Variants of a nanobody against the HP domain of human actin-binding LIM protein 3

A helical glutamine, whose amide can both donate and accept hydrogen bonds, lay at the centre of the modelled site on the HP domain of human actin-binding LIM protein 3. The binder was a 125-residue nanobody (VHH). All structures and changes in binding reported here were predicted, not measured.

Target sequence: MREYKIYPYELLLVTTRGRNRLPKDVDRTRLERHLSQEEFYQVFGMTISEFDRLALWKRNELKKQARLF

Starting nanobody: EVQLVESGGGLVQPGGSLRLSCAASGFTFSNSAMSWVRQAPGKGLEWIGRIFIIGNTDYNPSLKSLVTISRDNSKNTLYLQMNSLRAEDTATYYCAKDTPGGLISGDGLEGLDYWGQGTTVTVSS

Co-folded model of the target and the binder:
């Protein structure tokens, strides 16, 4: 099991230029896990625990809104 | 340089409505949470609420029925809609760039690192 290295939100954003700007050691399917607890809250307005209780479709919708999908 | 400029304040009659604007520059607005705060004459600061990066909001429970915070990222602008205004809502209203500290935060004022100069709202007959 690997720990997620923490990156600032702006380095995790998925843009029209694709994912090749992302740090090489990120999990591209779980970009939100690379946020600190504080930035996760700033982005989503909920804790990681609250987010994890949401249905998959809702988690994916919020990640799209955050440009982390 | 981070700059926040509030506008839309003025005199309004009790029961009236008012929309305040906050123009942001000097940072990437869409990557920041934002807050509104007010200060009545002779009183302390009162956190009104915040809007998170994805656009959801959290409000001071005592003000929740009176206010709505929104943002327009394409215009770098934060808004505060106030309704059913009362004399006690007379205050200077500030917008602030917000870096909330998490669920253990106190009164909502922690993490407000840059503030505007404020716009004054007077609710009077």
């Amino acid at each position: 099991m690997r720990e997620y290295k923490i990156y600032p939100y702006e380095l995790l954003l998925v843009t029209t230029r694709g994912r090749n700007r992302l740090p090489k050691d990120v999990d591209r399917t779980r970009l939100e896990r690379h946020l600190s607890q504080e930035e996760f809250y700033q982005v989503f307005g909920m804790t990681i625990s609250e987010f994890d209780r949401l249905a998959l479709w809702k988690r994916n919708e919020l990640k799209k809104q955050a440009r982390l999908f | 340089e981070v700059q926040l400029v509030e506008s839309g304040g003025g005199l309004v009659q009790p029961g009236g409505s008012l929309r305040l604007s906050c123009a942001a520059s000097g940072f990437t607005f869409s990557n920041s949470a934002m807050s509104w705060v007010r200060q009545a004459p002779g009183k302390g600061l009162e956190w009104i609420g915040r809007i998170f990066i994805i656009g959801n909001t959290d409000y001071n429970p005592s003000l929740k029925s009176l206010v709505t915070i929104s943002r327009d990222n394409s215009k770098n602008t934060l808004y505060l809609q106030m309704n059913s205004l009362r004399a006690e809502d007379t205050a200077t209203y500030y917008c602030a760039k917000d870096t909330p500290g998490g669920l253990i935060s106190g009164d909502g004022l922690e993490g407000l690192d840059y503030w505007g100069q404020g716009t004054t709202v007077t609710v009077s007959s």

Residues were numbered sequentially along each chain, without an antibody scheme. The glutamine, target Q42, initially met F52 and I53 of the binder's CDR2 and P100 of its CDR3. CDR2 also covered target Y41 to G45 and reached Q65 and A66, while CDR1 lay against target Y9 and R67. Each round changed the current lead, meaning the best binder so far, and was compared with it.

Round 1 made N56L in CDR2, where the asparagine donated a hydrogen bond to the backbone of target F44. Predicted binding was worse than that of the current lead, and the change was dropped. The leucine rested against target G45, but a nonpolar side chain was probably a poor partner for this stretch of polar backbone.

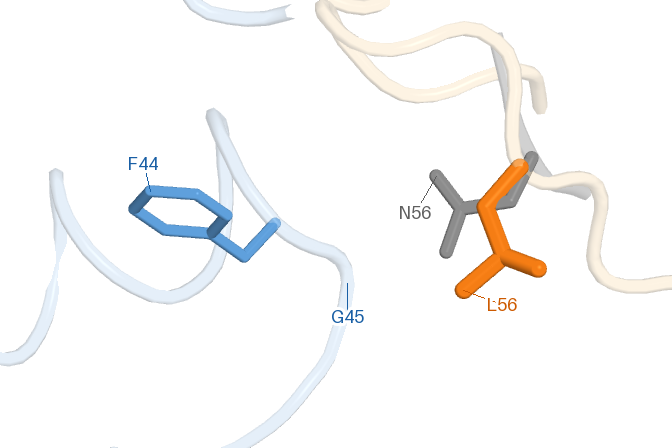
N56L near target F44 and G45, with the old side chain in gray, the new one in orange and target residues in blue. Each close-up shows one of several predicted models, with close polar atoms joined by dashes; only those that persist from model to model count as bonds in the text.

Round 2 combined I54N/L103M. In CDR2, I54 made a main-chain hydrogen bond with target V43 and nestled among V43, F44, Q65 and A66, whereas L103 in CDR3 had no stable contact. The computed effect on binding was strongly unfavorable, and neither change was kept. N54 retained the same partners and M103 grazed target Y41. Placing an amide in a largely hydrophobic patch was the likely cost, although the changes were not separated.

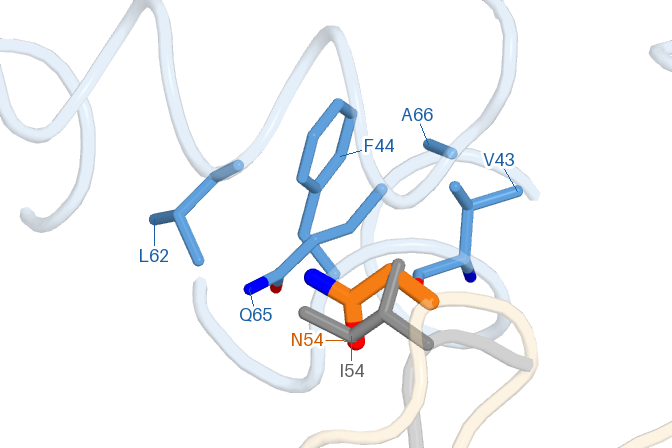
I54N with target V43, F44, L62, Q65 and A66.

Round 3 tested S30W/D98L, at a CDR1 serine that brushed target R67 and a CDR3 aspartate that brushed Q42. Given this pair, the binder was expected to bind about as before, so the current lead stood. W30 lay against target L13 and R67, L98 lay against Q42, and the backbones of binder T99, G101 and G102 gained hydrogen bonds to Q42. The added contacts brought no evident net benefit.

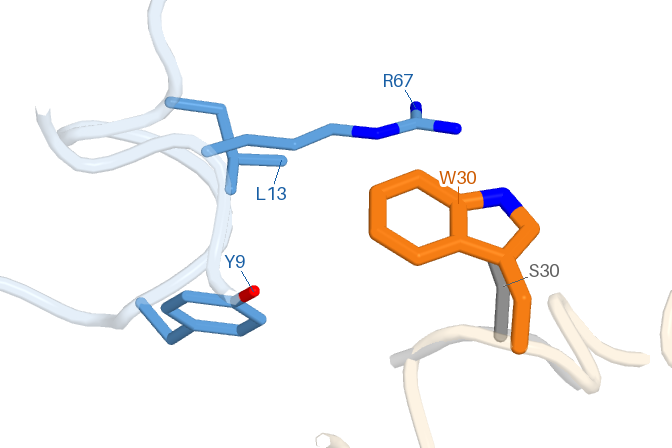
S30W with target Y9, L13 and R67.

Round 4 made I53L in CDR2. The isoleucine sat against target Y9, Q42 and V43 and shared a main-chain hydrogen bond with Q42. According to the model, the change likely diminished binding greatly, and it was discarded. Leucine kept that bond and the Y9 and V43 contacts but no longer packed against Q42, while binder T99 and L103 settled against target Q42 and Q37, respectively. Since the two residues are isomers, the site probably depended on the β-branched shape of isoleucine.

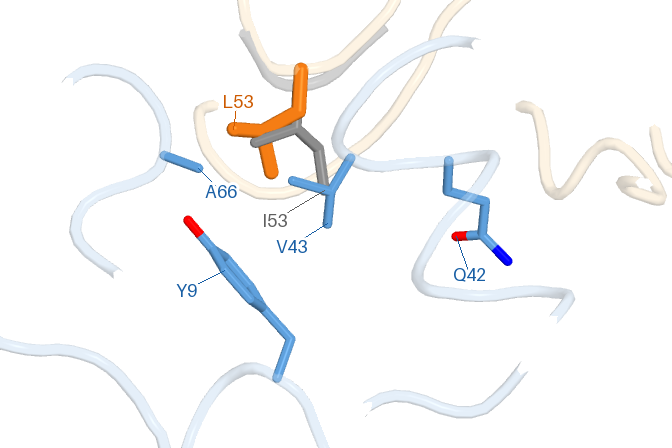
I53L with target Y9, Q42, V43 and A66.

Round 5 introduced A33L in CDR1, where alanine only skimmed target Q42. Predicted association was heavily disfavored relative to the current lead, and alanine was retained. L33 pressed against Q42, the backbone of binder G102 bonded to target E38, and binder L103 met target Q37. The larger side chain may have crowded the glutamine and displaced CDR3.

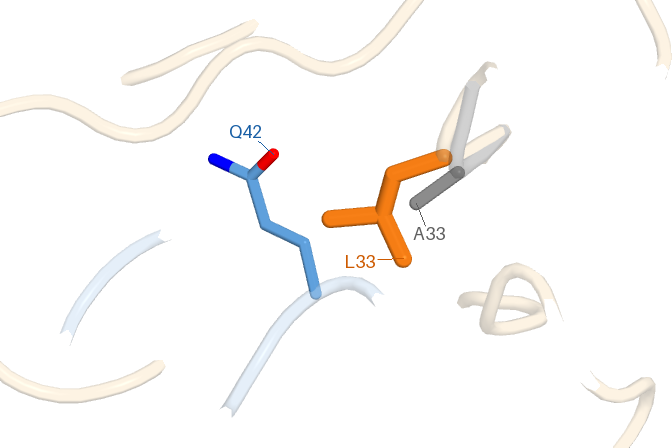
A33L beside target Q42.

Round 6 applied F52L/I53S to CDR2. F52 covered target Y41, Q42 and G45, and I53 contacted Y9, Q42 and V43. Modelled binding was far worse than that of the current lead, and the pair was rejected. The variant could not be placed reliably on the target. Loss of central hydrophobic packing was a plausible cause, but the share due to each change was unknown.

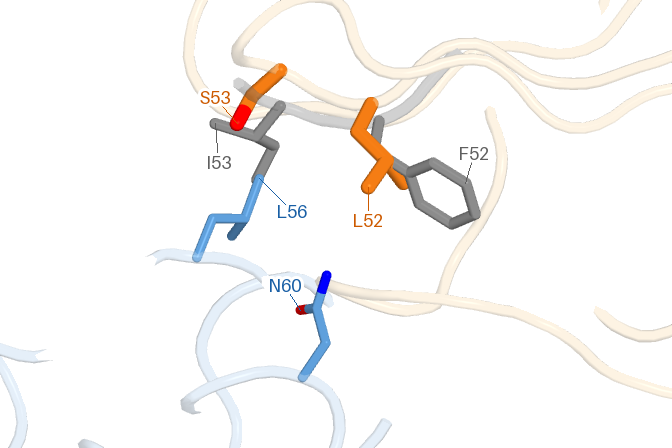
F52L/I53S, with the old binder laid onto the new pose and the target's L56 and N60 drawn.

Round 7 tested N56L/T99P, replacing the asparagine bonded to the target F44 backbone and a CDR3 threonine at the fringe of Q42. The prediction for binding was unfavorable, and the current lead remained. L56 only grazed target F44 and M46, the P99 backbone bonded to Q42, and binder I104 met target Q37 and E38. The result resembled that of N56L alone, suggesting that proline did not offset the leucine.

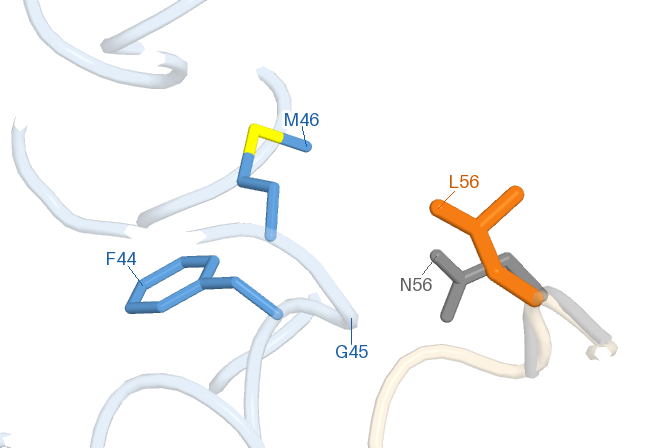
N56L with target F44, G45 and M46.

Round 8 made I53Q, at the isoleucine lying against target Y9, Q42 and V43. With glutamine there, the nanobody was expected to bind far worse, and the change was set aside. No dependable pose emerged. Together with I53L, this suggested that the position needed both hydrophobicity and a particular shape.

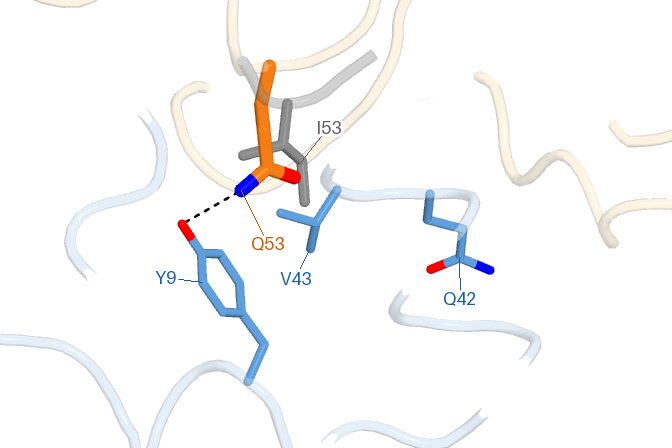
I53Q with target Y9, Q42 and V43.

Round 9 introduced A33N at the alanine bordering target Q42. The model indicated a large loss of binding, so alanine stayed. The pose was too uncertain to assign contacts. Because polar asparagine and nonpolar leucine both fared badly, limited room was the simplest inference.

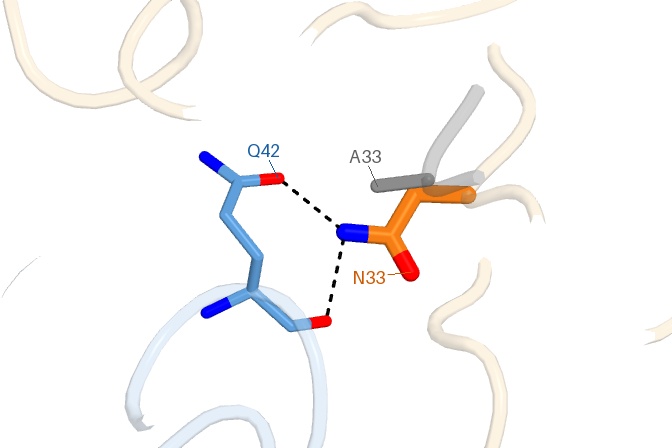
A33N beside target Q42.

Round 10 made D58N in CDR2, where aspartate lightly touched target Y41. Predicted association was favored over that of the current lead, and the variant took its place. N58 touched Y41 just as lightly, so its contacts did not explain the gain. Removing a negative charge may have eased the approach to a target helix bearing E38 and E39.

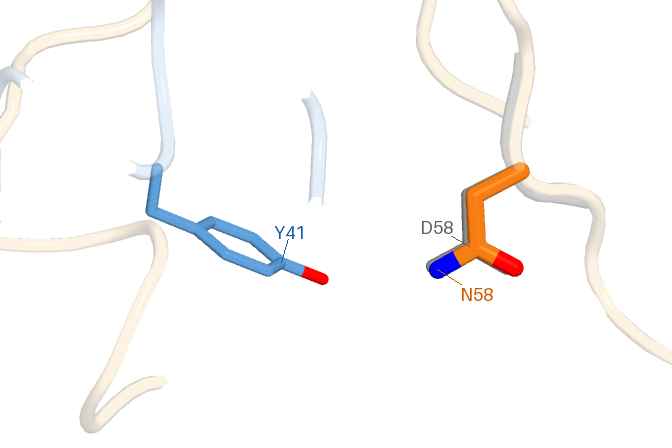
D58N beside target Y41.

Round 11 applied T99A/L103K to CDR3. In the current lead, T99 had no persistent contact and L103 lay against target Y41 and Q42. Computed binding was better than that of the current lead, and both changes were carried forward. The backbones of binder A99 and G101 bonded to Q42, while P100 lost its packing there. K103 came just within reach of target E38, which suggested charge attraction, although no salt bridge was seen.

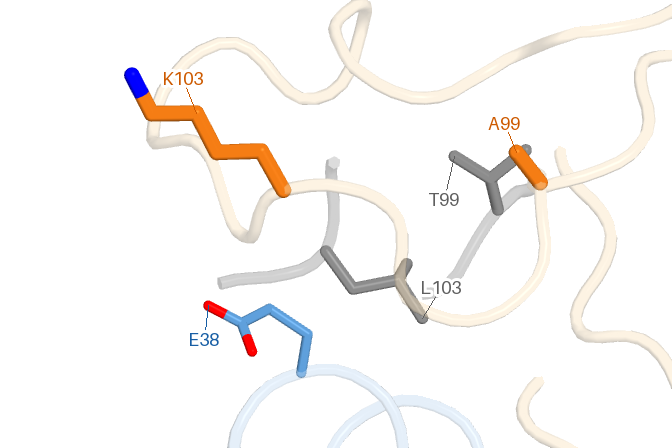
T99A/L103K near target E38, with the old binder laid onto the new pose.

Round 12 tested G102A, at a CDR3 glycine in marginal contact with target E38 and Q42. The predicted effect on binding was neutral, and glycine was kept. Alanine made the same faint contacts. Binder K103 closed on E38, I104 shifted from E38 to Q42, and A33 lost its packing against Q42, so the loop apparently absorbed the methyl group by trading contacts.

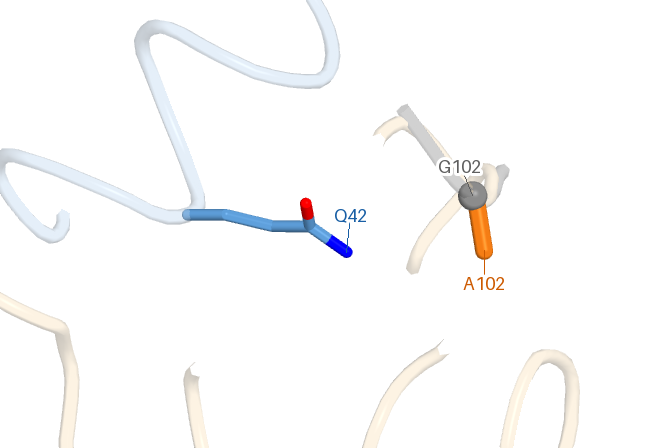
G102A beside target Q42.

Round 13 combined S30E/N56T. The S30 backbone was hydrogen-bonded to target R67, and the N56 side chain to the backbone of target F44. With these changes the binder was predicted to bind no differently, and they were not adopted. E30 found no lasting partner, T56 skimmed target F44 and G45, and binder I53 lost a main-chain bond to target V43. Unless the changes offset each other, the F44 bond was dispensable, and leucine's earlier penalty owed more to its bulk or nonpolar character.

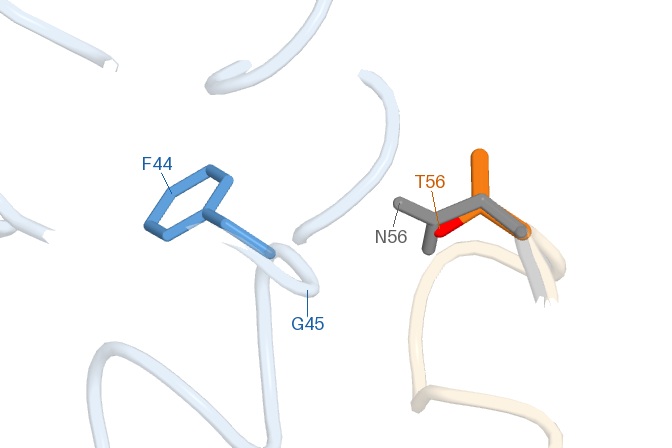
N56T with target F44 and G45.

Round 14 made the reversion A99T, at an alanine whose backbone bonded to target Q42. By the model's estimate, it likely had no effect on binding, and A99 remained. Threonine made the same bond, which needs no particular side chain. This pointed to L103K as the main source of the gain in round 11.

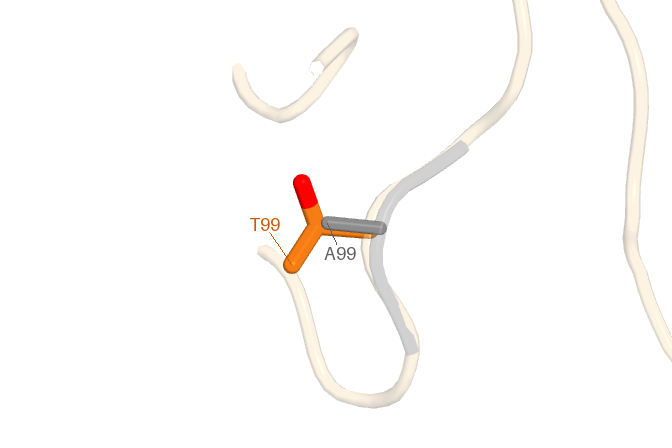
A99T, with no target residue close enough to be drawn.

Round 15 tested G102A/K103R. Both original residues lay at the edge of target E38, and G102 also brushed Q42. Modelled association was on par with that of the current lead, which was retained. The A102 backbone bonded to Q42 and R103 stayed loosely beside E38, while binder I104 and A33 shifted as in round 12. With G102A neutral alone, arginine appeared to substitute for lysine, consistent with a role for positive charge.

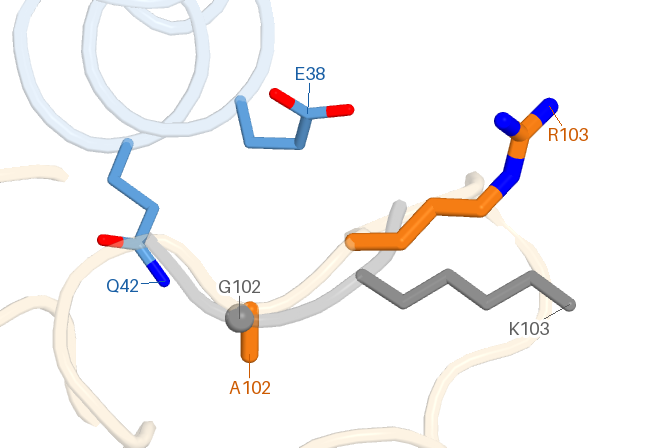
G102A/K103R with target E38 and Q42.

Round 16 made N31D in CDR1, where asparagine rested on target Y9 and hydrogen-bonded to R67. Predicted binding fell below that of the current lead, and the change was dropped. D31 kept the Y9 contact and formed a salt bridge with R67, but binder I53 lost its main-chain bond to target V43, and I104 moved from target E38 to Q42. The cost of desolvating a carboxylate, or repulsion from nearby target E10, may have outweighed the salt bridge.

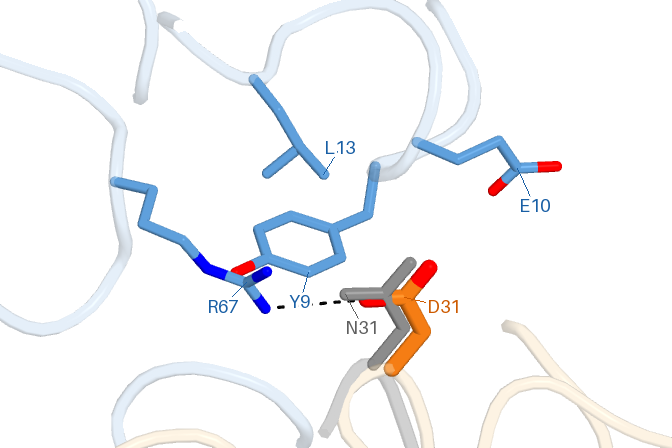
N31D with target Y9, E10, L13 and R67.

Round 17 applied I54W/N58M. I54 occupied the patch formed by target V43, F44, Q65 and A66, and N58 grazed Y41. The computed verdict on binding was strongly unfavorable, and both were discarded. The model gave no trustworthy arrangement of the complex. Tryptophan was probably too large for the patch, though a contribution from methionine could not be excluded.

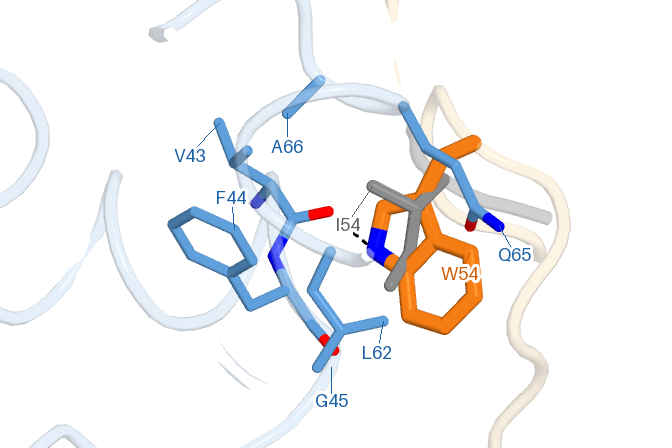
I54W with target V43, F44, G45, L62, Q65 and A66.

Round 18 introduced D98I, at the CDR3 aspartate in faint contact with target Q42. The model suggested that it enhanced binding slightly, and it was kept. I98 packed against Q42, as did binder I104 after leaving target E38, and the G102 backbone gained a bond to Q42 while A33 lost its packing there. Closer packing and removal of a negative charge may both have helped. Any such benefit was modest or dependent on context, since D98L had been neutral alongside S30W.

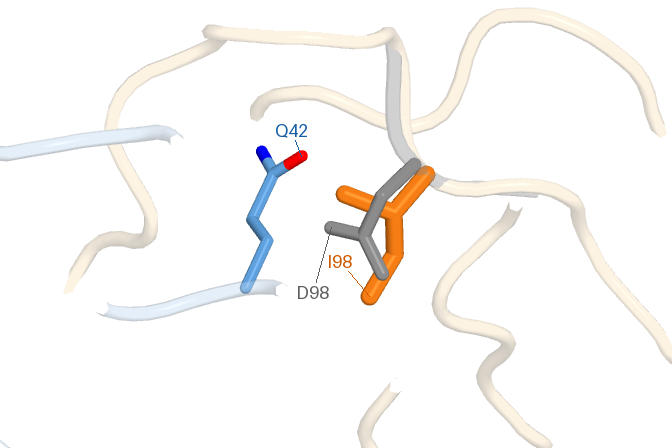
D98I beside target Q42.

The best design overall carried D58N/D98I/T99A/L103K. It was predicted to bind far better than the starting nanobody, and its interface was modelled with confidence.

Final nanobody: EVQLVESGGGLVQPGGSLRLSCAASGFTFSNSAMSWVRQAPGKGLEWIGRIFIIGNTNYNPSLKSLVTISRDNSKNTLYLQMNSLRAEDTATYYCAKIAPGGKISGDGLEGLDYWGQGTTVTVSS

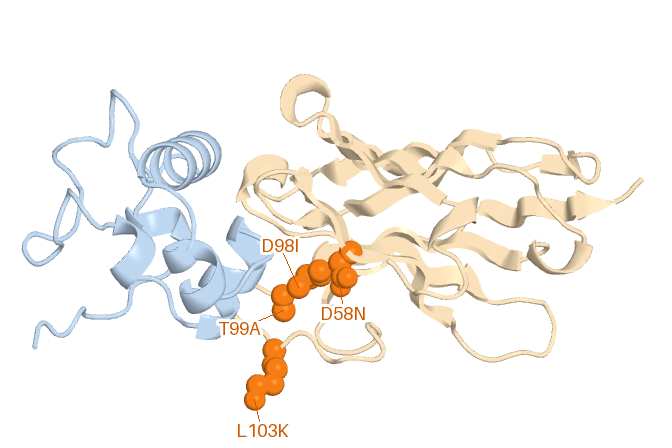
The whole final complex, with the target in pale blue, the binder in pale orange and the side chains that differ from the start as orange spheres.

Taken together, the predictions favored an interface carried by CDR2, with F52 over target Y41, Q42 and G45, I53 against Y9, Q42 and V43, and I54 among V43, F44, Q65 and A66, secured by main-chain hydrogen bonds. The case for isoleucine was clearest at binder position 53, since 52 and 54 were changed only in pairs. Around this core, they favored a small residue at binder position 33, neutral asparagine at 31 and 58, and a compact polar residue at 56. In CDR3 they favored a positive side chain at 103, near target E38, and more weakly isoleucine at 98. Target Q42 was then enclosed by binder I98 and I104 and by the backbones of 99, 101 and 102, with some freedom of side chain at 99 and 102.

The predictions argued against reshaping binder position 53 or making it polar, enlarging 33, placing leucine at 56 or aspartate at 31, and probably against polar or very bulky residues at 54. They appeared to reward a close fit in the core and less negative charge beside it more than the simple addition of contacts.